Biochemist: A tryptophan just past the end of a strand stands out in this site, on a Mut7-C RNAse domain-containing protein from Campylobacterota.

The target sequence: MDCRGFVADVHLAKLAKYLRLLGFDTLYFNHIEDNELLHIAKEQKRLILSKDKRLCERDKKRCLLITEKDLEAQIKEVLQRCSNLKCKPFSRCLVDNIPLEPIEKGKILDRLPPKVKRYYTQFWICPTCGRIYWHGSHYEKMKRFIEQVCD

The starting minibinder, 66 residues long: FFQSVPGSPEFYLRHFRDSSGEQIPPDSPEFEAILERAAAKGANLGPEQIREIRRRYRRALRLAAQ

Predicted structure:
Amino acid sequence: MDCRGFVADVHLAKLAKYLRLLGFDTLYFNHIEDNELLHIAKEQKRLILSKDKRLCERDKKRCLLITEKDLEAQIKEVLQRCSNLKCKPFSRCLVDNIPLEPIEKGKILDRLPPKVKRYYTQFWICPTCGRIYWHGSHYEKMKRFIEQVCD
Amino acid sequence: FFQSVPGSPEFYLRHFRDSSGEQIPPDSPEFEAILERAAAKGANLGPEQIREIRRRYRRALRLAAQ
């Protein structure tokens, strides 16, 4: 199935964050009425991600019922439904969903914690909120996770 | 993990300016319009995120006034 973007309901905050981590356009709302959620999905061509069977029965074409409890299994449910999506890890702001831009370390030295300034060389910025990102500790564990769920 | 630090006070001061380059008041319609344009570009700006952006911008304004 050809997917463009997602909107996750209140129960799927962690899934939404990790879909953003994998580079997928994902909106998340901690509170939203069902009719508004369906409207957003239709108007913005987004697949709803929800644990609510009754919501998904109202519009099966625009809703994926998430049945797994484990995060990795939930991500696999999404990727199986959206078989043409390609992971682009670390490409989106985890907070506001906007694509990140690379930024030179020299432009941001004064904003980095001392250990980050000493040991890291690659950085990205969110052009909307200004957050500066880098591949922190446990990056290798995260790479292995990505390899398990992405092609 | 993918770790981060928040945007700087200088980022907020640059980001919230009107067409003449003047600072936008944080409780103004112009402030809301900038956020609406970001949301139209795909930014996920719920009430809590908007409160945080406004708070950081207010702090940046206070620091610039010192």
């Amino acid at each position: 199935m050809d997917c463009r973007g997602f909107v996750a309901d209140v129960h799927l905050a962690k899934l939404a964050k990790y879909l953003r981590l994998l580079g997928f356009d994902t909106l998340y709302f901690n509170h939203i009425e069902d009719n508004e959620l369906l409207h957003i999905a239709k108007e913005q061509k987004r697949l709803i991600l929800s644990k609510d069977k009754r919501l998904c029965e109202r519009d099966k074409k625009r809703c994926l019922l998430i049945t797994e409890k484990d995060l990795e299994a939930q991500i696999k449910e999404v990727l199986q439904r959206c078989s043409n999506l390609k992971c682009k890890p670390f490409s989106r702001c985890l907070v506001d969903n906007i694509p990140l831009e690379p930024i030179e370390k020299g432009k941001i030295l004064d904003r980095l914690p001392p250990k980050v300034k000493r040991y890291y060389t690659q950085f990205w910025i969110c052009p909307t909120c200004g957050r500066i990102y880098w591949h922190g500790s446990h990056y290798e564990k995260m790479k292995r996770f990505i390899e398990q769920v992405c092609d | 993990f993918f770790q981060s630090v928040p945007g700087s006070p200088e980022f907020y001061l640059r980001h919230f300016r009107d067409s003449s380059g003047e600072q936008i008041p944080p409780d103004s319609p112009e402030f809301e319009a900038i956020l609406e344009r970001a949301a139209a570009k795909g930014a996920n700006l719920g009430p809590e995120q908007i409160r945080e952006i406004r708070r950081r911008y207010r702090r940046a304004l206070r620091l610039a006034a010192q």

How do they meet?

Structural biologist: That tryptophan is the target's W134, and the binder's N-terminal loop runs alongside it. Binder helix 1 faces the target's P127 to G130 loop, while binder residues 42 to 44 lie near the target's D96 to I98. All structures and outcomes here are computed, not measured.

Biochemist: The opening round swaps Q3→N and Y12→W in the binder. Would that be preferred over the starting design?

Structural biologist: Yes, it is predicted to bind better. N3 keeps glutamine's backbone pairing with the target's W134, gives up another hydrogen bond there, and gains bonds to H138 and the G136 backbone. In helix 1, W12 rests against the target's C129, where tyrosine bonded to the backbone. The shorter amide may suit this loop, but either swap could be responsible. Both enter the running best.

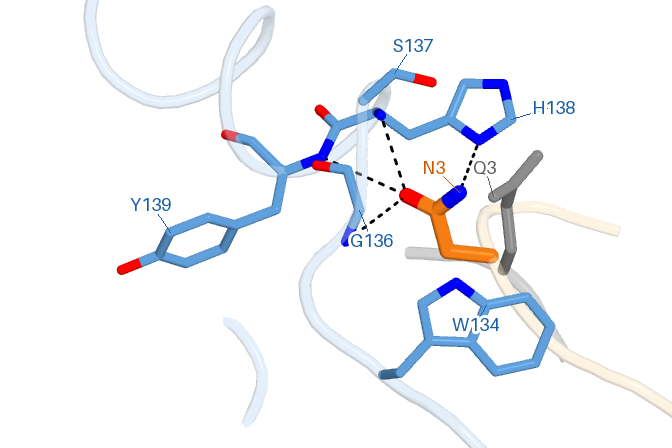
Q3→N near the target's W134, G136 and H138, with the old side chain gray, the new one orange and target residues blue. The close-ups each come from a single predicted structure, whose polar contacts are dashed; the text goes by what most predictions agree on, which may be fewer bonds.

Biochemist: Can I order K41→R without worrying about losing binding?

Structural biologist: Yes, predicted binding holds steady. Lysine and arginine at this helix 2 position both only graze the target's I98, so exchanging one positive charge for another probably matters little. The running best keeps lysine.

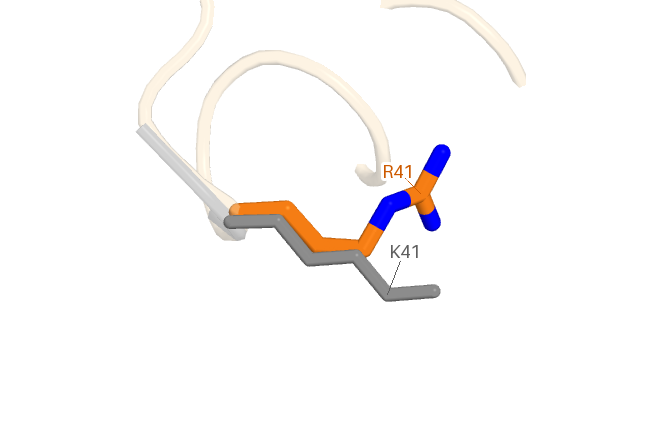
K41→R, with no target residue near enough to draw.

Biochemist: How should S4→A rank against the running best?

Structural biologist: Below it, in the predictions. This loop serine hydrogen-bonds to the target's R131 and lies against both R131 and Y133. Alanine retains only the Y133 contact, which suggests the hydroxyl is useful. Serine stays.

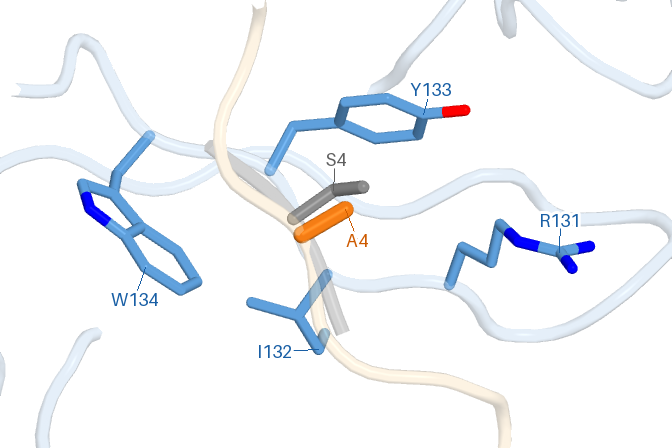
S4→A beside the target's R131 and Y133.

Biochemist: Does H15→W leave the target bound more firmly?

Structural biologist: No, less firmly, by prediction. Histidine in helix 1 just brushes the target's P127 and T128, while tryptophan settles against T128. That closer contact doesn't explain the drop, though the large ring may be awkward to accommodate. It isn't kept.

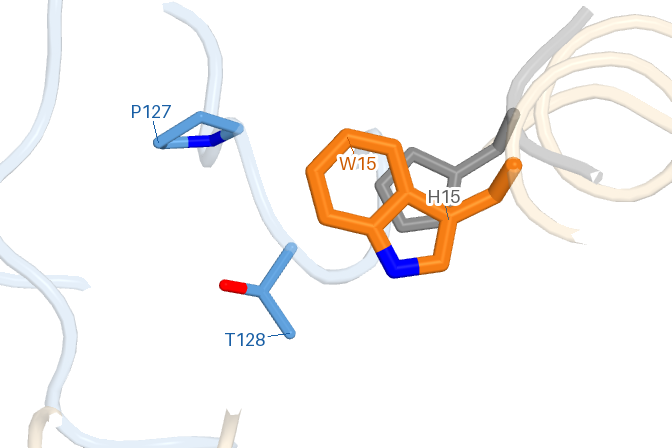
H15→W near the target's P127 and T128.

Biochemist: Does N3→M with E48→D raise, lower or preserve binding?

Structural biologist: The pair lowers predicted binding. Methionine keeps the backbone pairing with the target's W134 but cannot replace asparagine's hydrogen bonds to G136 and H138. In helix 3, D48 bonds to the target's N30, which glutamate hardly reached. The lost polar contacts are a plausible cause, though the swaps aren't separated. Neither is kept.

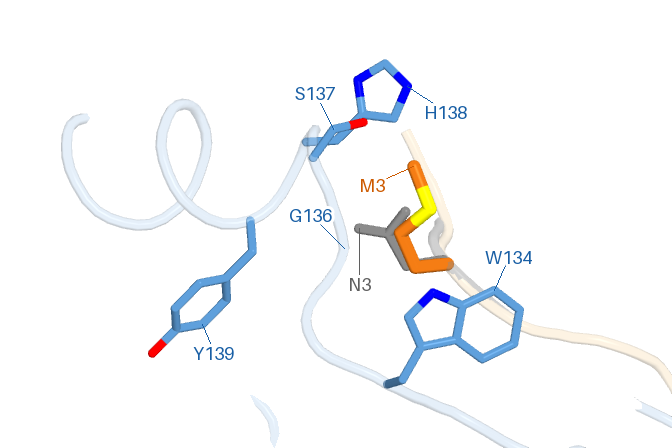
N3→M alongside the target's W134, G136 and H138.

Biochemist: Say we engineer in G42→R. Gain, loss or no real change?

Structural biologist: A large predicted loss. The backbone of this loop glycine hydrogen-bonds to the target's N97. With arginine, the binder can't be placed reliably, so I can't describe new contacts. The loop may need glycine's small size or its unusual backbone angles. Glycine stays.

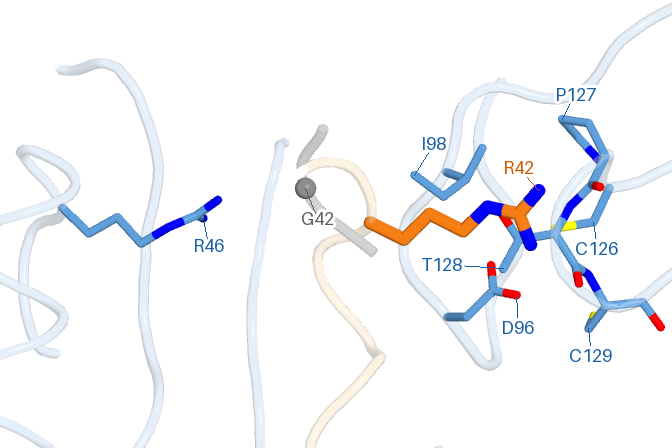
G42→R laid onto the earlier design's pose, near the target's D96, I98 and C126 to C129.

Biochemist: Would N3→S with A43→G be preferred over the running best?

Structural biologist: No, the running best is predicted to bind far better. The variant has no trustworthy docked arrangement. Serine might fall short of asparagine's partners around the target's H138, and glycine removes the methyl that meets the target's I98 while loosening the binder's loop. I can't divide the blame, and both are dropped.

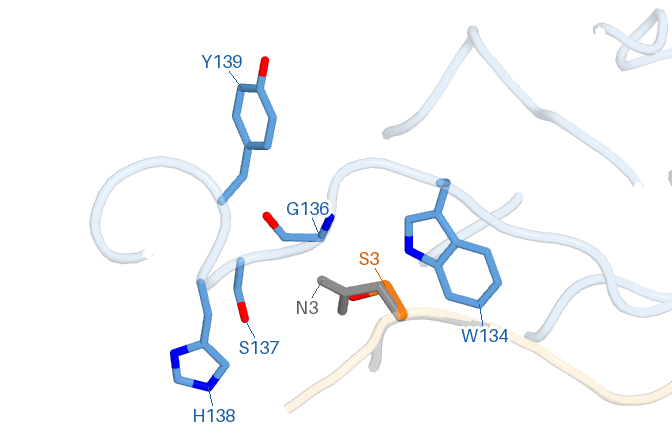
N3→S near the target's W134, G136 and H138.

Biochemist: Can I order P6→D without risking binding?

Structural biologist: No, binding is expected to drop. At this loop position, proline's backbone hydrogen-bonds to the target's R111. Aspartate trades that for a salt bridge with the target's R131. An exposed charge pair may be poor compensation for that bond and proline's rigidity, so proline stays.

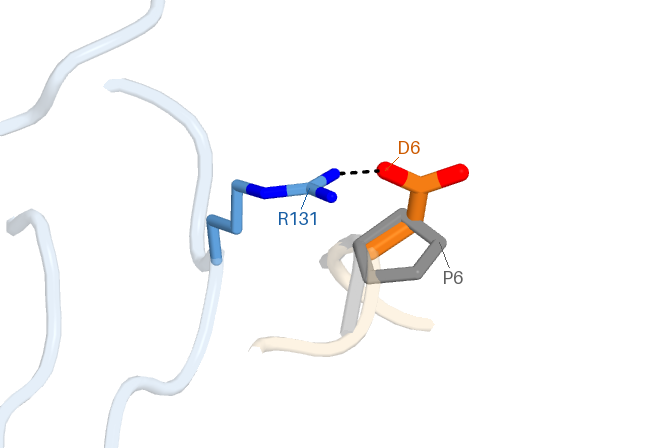
P6→D beside the target's R131.

Biochemist: Where does P6→G rank?

Structural biologist: Below the running best in predicted binding. Glycine preserves the bond to the target's R111, yet binder F1 loses contact with the target's K17, and binder F11 with its P127. Since glycine and aspartate both fare worse, I infer that proline's ring helps shape the loop. It remains.

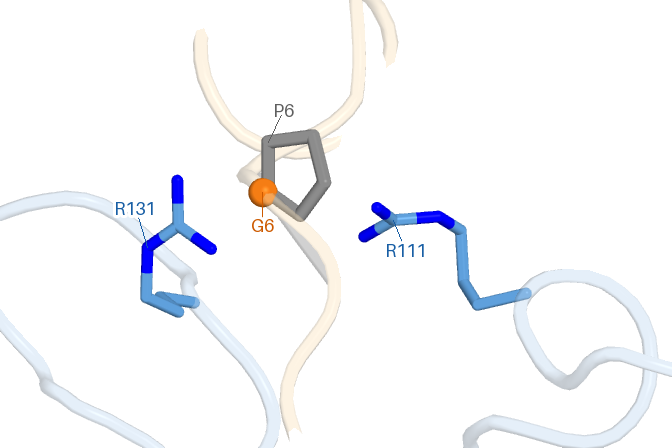
P6→G with the target's R111 and R131.

Biochemist: I'm curious whether H15→L with I53→Y holds the target more firmly.

Structural biologist: Yes, more firmly, according to the predictions. Leucine, like histidine, only skims the target's T128. In helix 3, isoleucine had no consistent contact, whereas tyrosine lies against the target's T128 and C129 and hydrogen-bonds to its D96. A ring tipped with a hydroxyl can serve both loops, making Y53 the likelier contributor, though it isn't tested alone. Both join the running best.

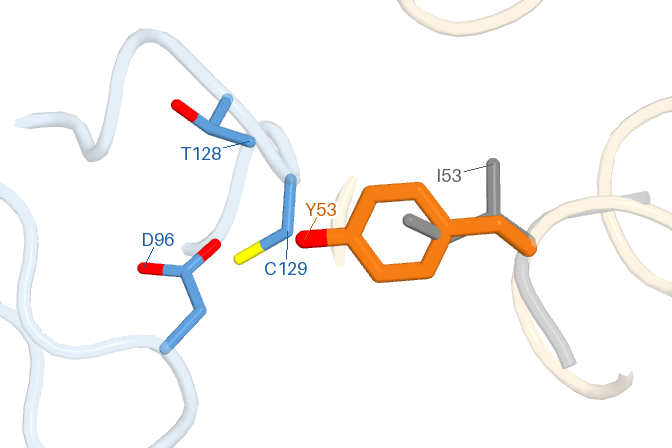
I53→Y with the target's D96, T128 and C129.

Biochemist: Does Q49→R raise, lower or preserve binding?

Structural biologist: It raises predicted binding. Glutamine, also in helix 3, made no lasting contact. Arginine lies along the target's V95 and forms a salt bridge with D96, so its length and positive charge both appear to suit this spot. Binder Y53 also gains contact with D96 and a hydrogen bond to the target's T128 backbone. R49 is carried forward.

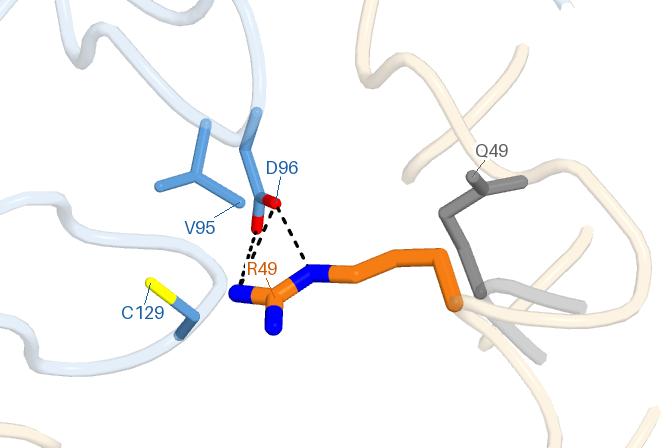
Q49→R near the target's V95, D96 and C129.

Biochemist: Suppose we put in A38→I. Gain, loss or no real change?

Structural biologist: A predicted gain. From helix 2, alanine scarcely reaches the target's T128, while isoleucine nestles against it. Binder Y53 loses its packing with T128, and binder N44 its packing with the target's D96, though their hydrogen bonds persist. The branched hydrocarbon probably fills a gap beside the threonine. I38 enters the running best.

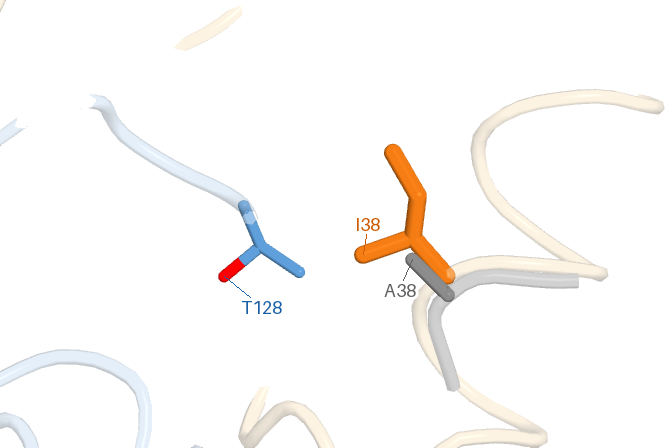
A38→I beside the target's T128.

Biochemist: Would F11→K with Y53→F be preferred?

Structural biologist: No, the prediction strongly favors the running best. F11 in helix 1 covers the target's P127 to G130. Lysine spans the same residues and bonds to the P127 backbone, but offers no flat ring. F53 touches the target's T128 and C129, yet without a hydroxyl it loses the bonds to D96 and the T128 backbone. Either change could hurt, and neither is kept.

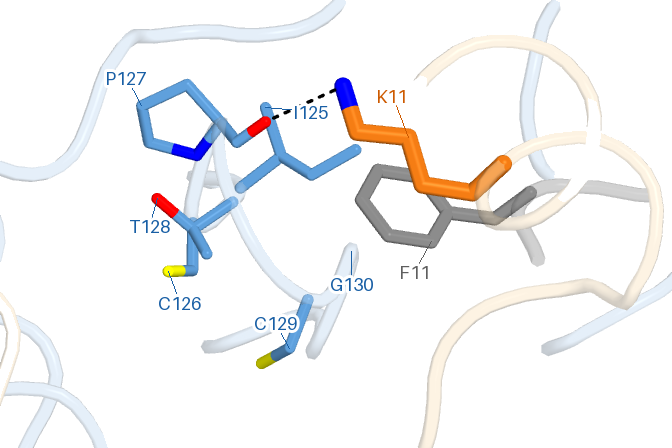
F11→K against the target's P127 to G130 loop.

Biochemist: Can I order F11→L with R49→Y without losing binding?

Structural biologist: No, predicted binding falls sharply. No dependable complex emerges, so the new contacts are unknown. Leucine offers the target's P127 to G130 loop less surface than phenylalanine, and tyrosine cannot form arginine's salt bridge with the target's D96. Both are possible causes, and the running best stands.

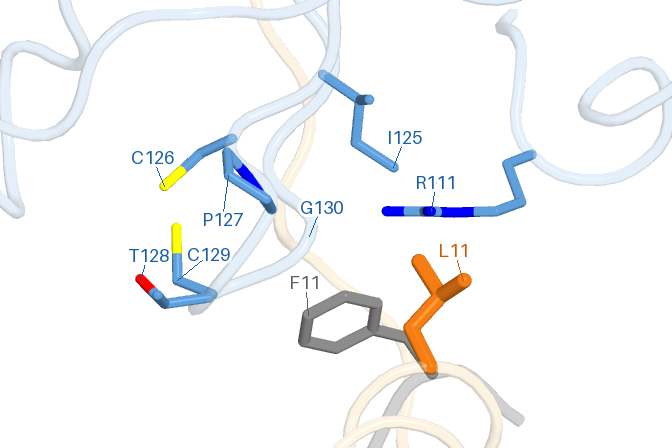
F11→L near the target's R111 and P127 to G130.

Biochemist: How should N3→D be ranked?

Structural biologist: About level with the running best, as modelled. In that design, asparagine bonds to the backbone of the target's G136, H138 and Y139. Aspartate loses those bonds but keeps the W134 backbone pairing and makes a hydrogen bond to H138, while binder F1 gains the target's Y18. A short polar group of this shape seems sufficient, charged or not. Asparagine stays.

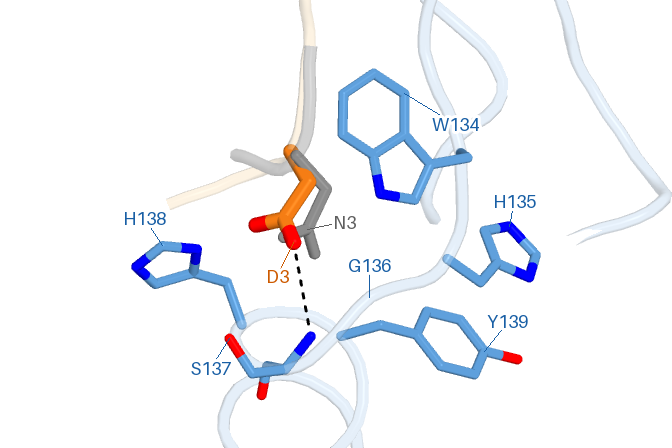
N3→D beside the target's W134 to Y139.

Biochemist: Does F11→Y with A43→L leave the target bound more firmly?

Structural biologist: No, much less firmly in the predictions. Tyrosine keeps phenylalanine's contacts, adding the target's I125 and a bond to its P127 backbone. Leucine touches the target's D96 as well as alanine's partner, I98. Binder Y53 loses its bond to the target's T128 backbone, but the contacts hardly explain so large a fall. Crowding at either position is possible. Both are dropped.

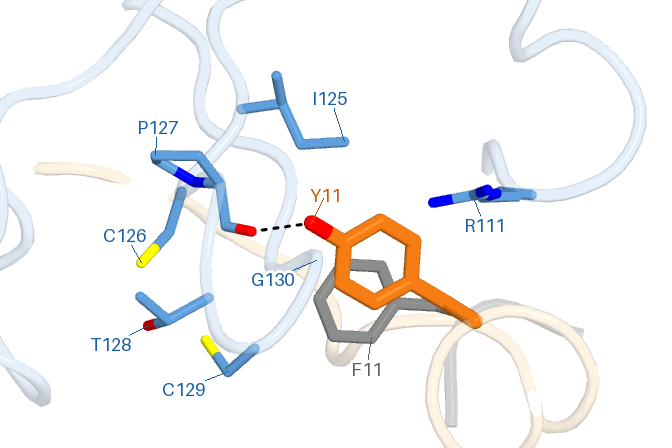
F11→Y against the target's I125 and P127 to G130.

Biochemist: Does G7→K with F11→D raise, lower or preserve binding?

Structural biologist: It greatly lowers predicted binding, leaving the binder's placement uncertain. Loop residue G7 sits at the fringe of the target's R111 and C129 to R131, so lysine might crowd that space or be repelled by the arginines. Aspartate puts a charge where phenylalanine covered an uncharged target loop. Their effects can't be separated, and neither is kept.

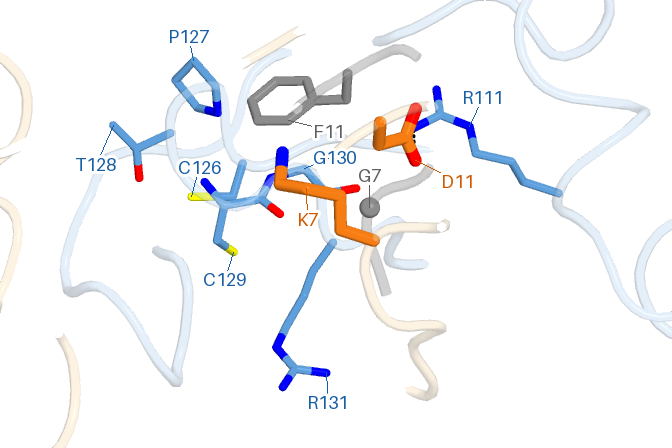
G7→K and F11→D near the target's R111 and P127 to R131.

Biochemist: Which design is best overall?

Structural biologist: The one carrying Q3→N, Y12→W, H15→L, A38→I, Q49→R and I53→Y. It is predicted to bind far better than the starting design, with a confidently modelled interface.

Its sequence: FFNSVPGSPEFWLRLFRDSSGEQIPPDSPEFEAILERIAAKGANLGPERIREYRRRYRRALRLAAQ

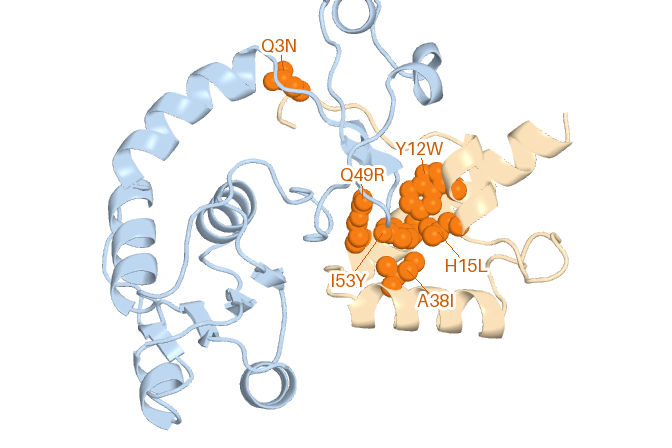
The whole final complex, with the target pale blue, the binder pale orange and side chains that differ from the start as orange spheres.

Biochemist: What does this target want from a binder?

Structural biologist: The predictions favor an N-terminal loop that pairs through the backbone of binder positions 3 and 5 with the target's W134 and I132. That loop does best with asparagine or aspartate at 3, serine at 4 for the target's R131, and proline at 6. Binder F1 and F2 supply hydrophobic contact around the target's L94, and binder N44 bonds to its R20, Y28 and D96, though those positions go untested.

Around the target's P127 to G130 loop, they favor binder F11 and W12, with a branched hydrophobic residue at 38. The target's D96 is well served by a long positive side chain at 49 and a tyrosine at 53. Support for W12, F11 and Y53 comes only from paired swaps.

The predictions argue against arginine in place of binder G42, tryptophan at 15, removing the hydroxyl at 4 or replacing proline at 6. Every variant altering F11 or A43 also fares far worse, always alongside another swap. Extra contacts alone are no assurance of better predicted binding.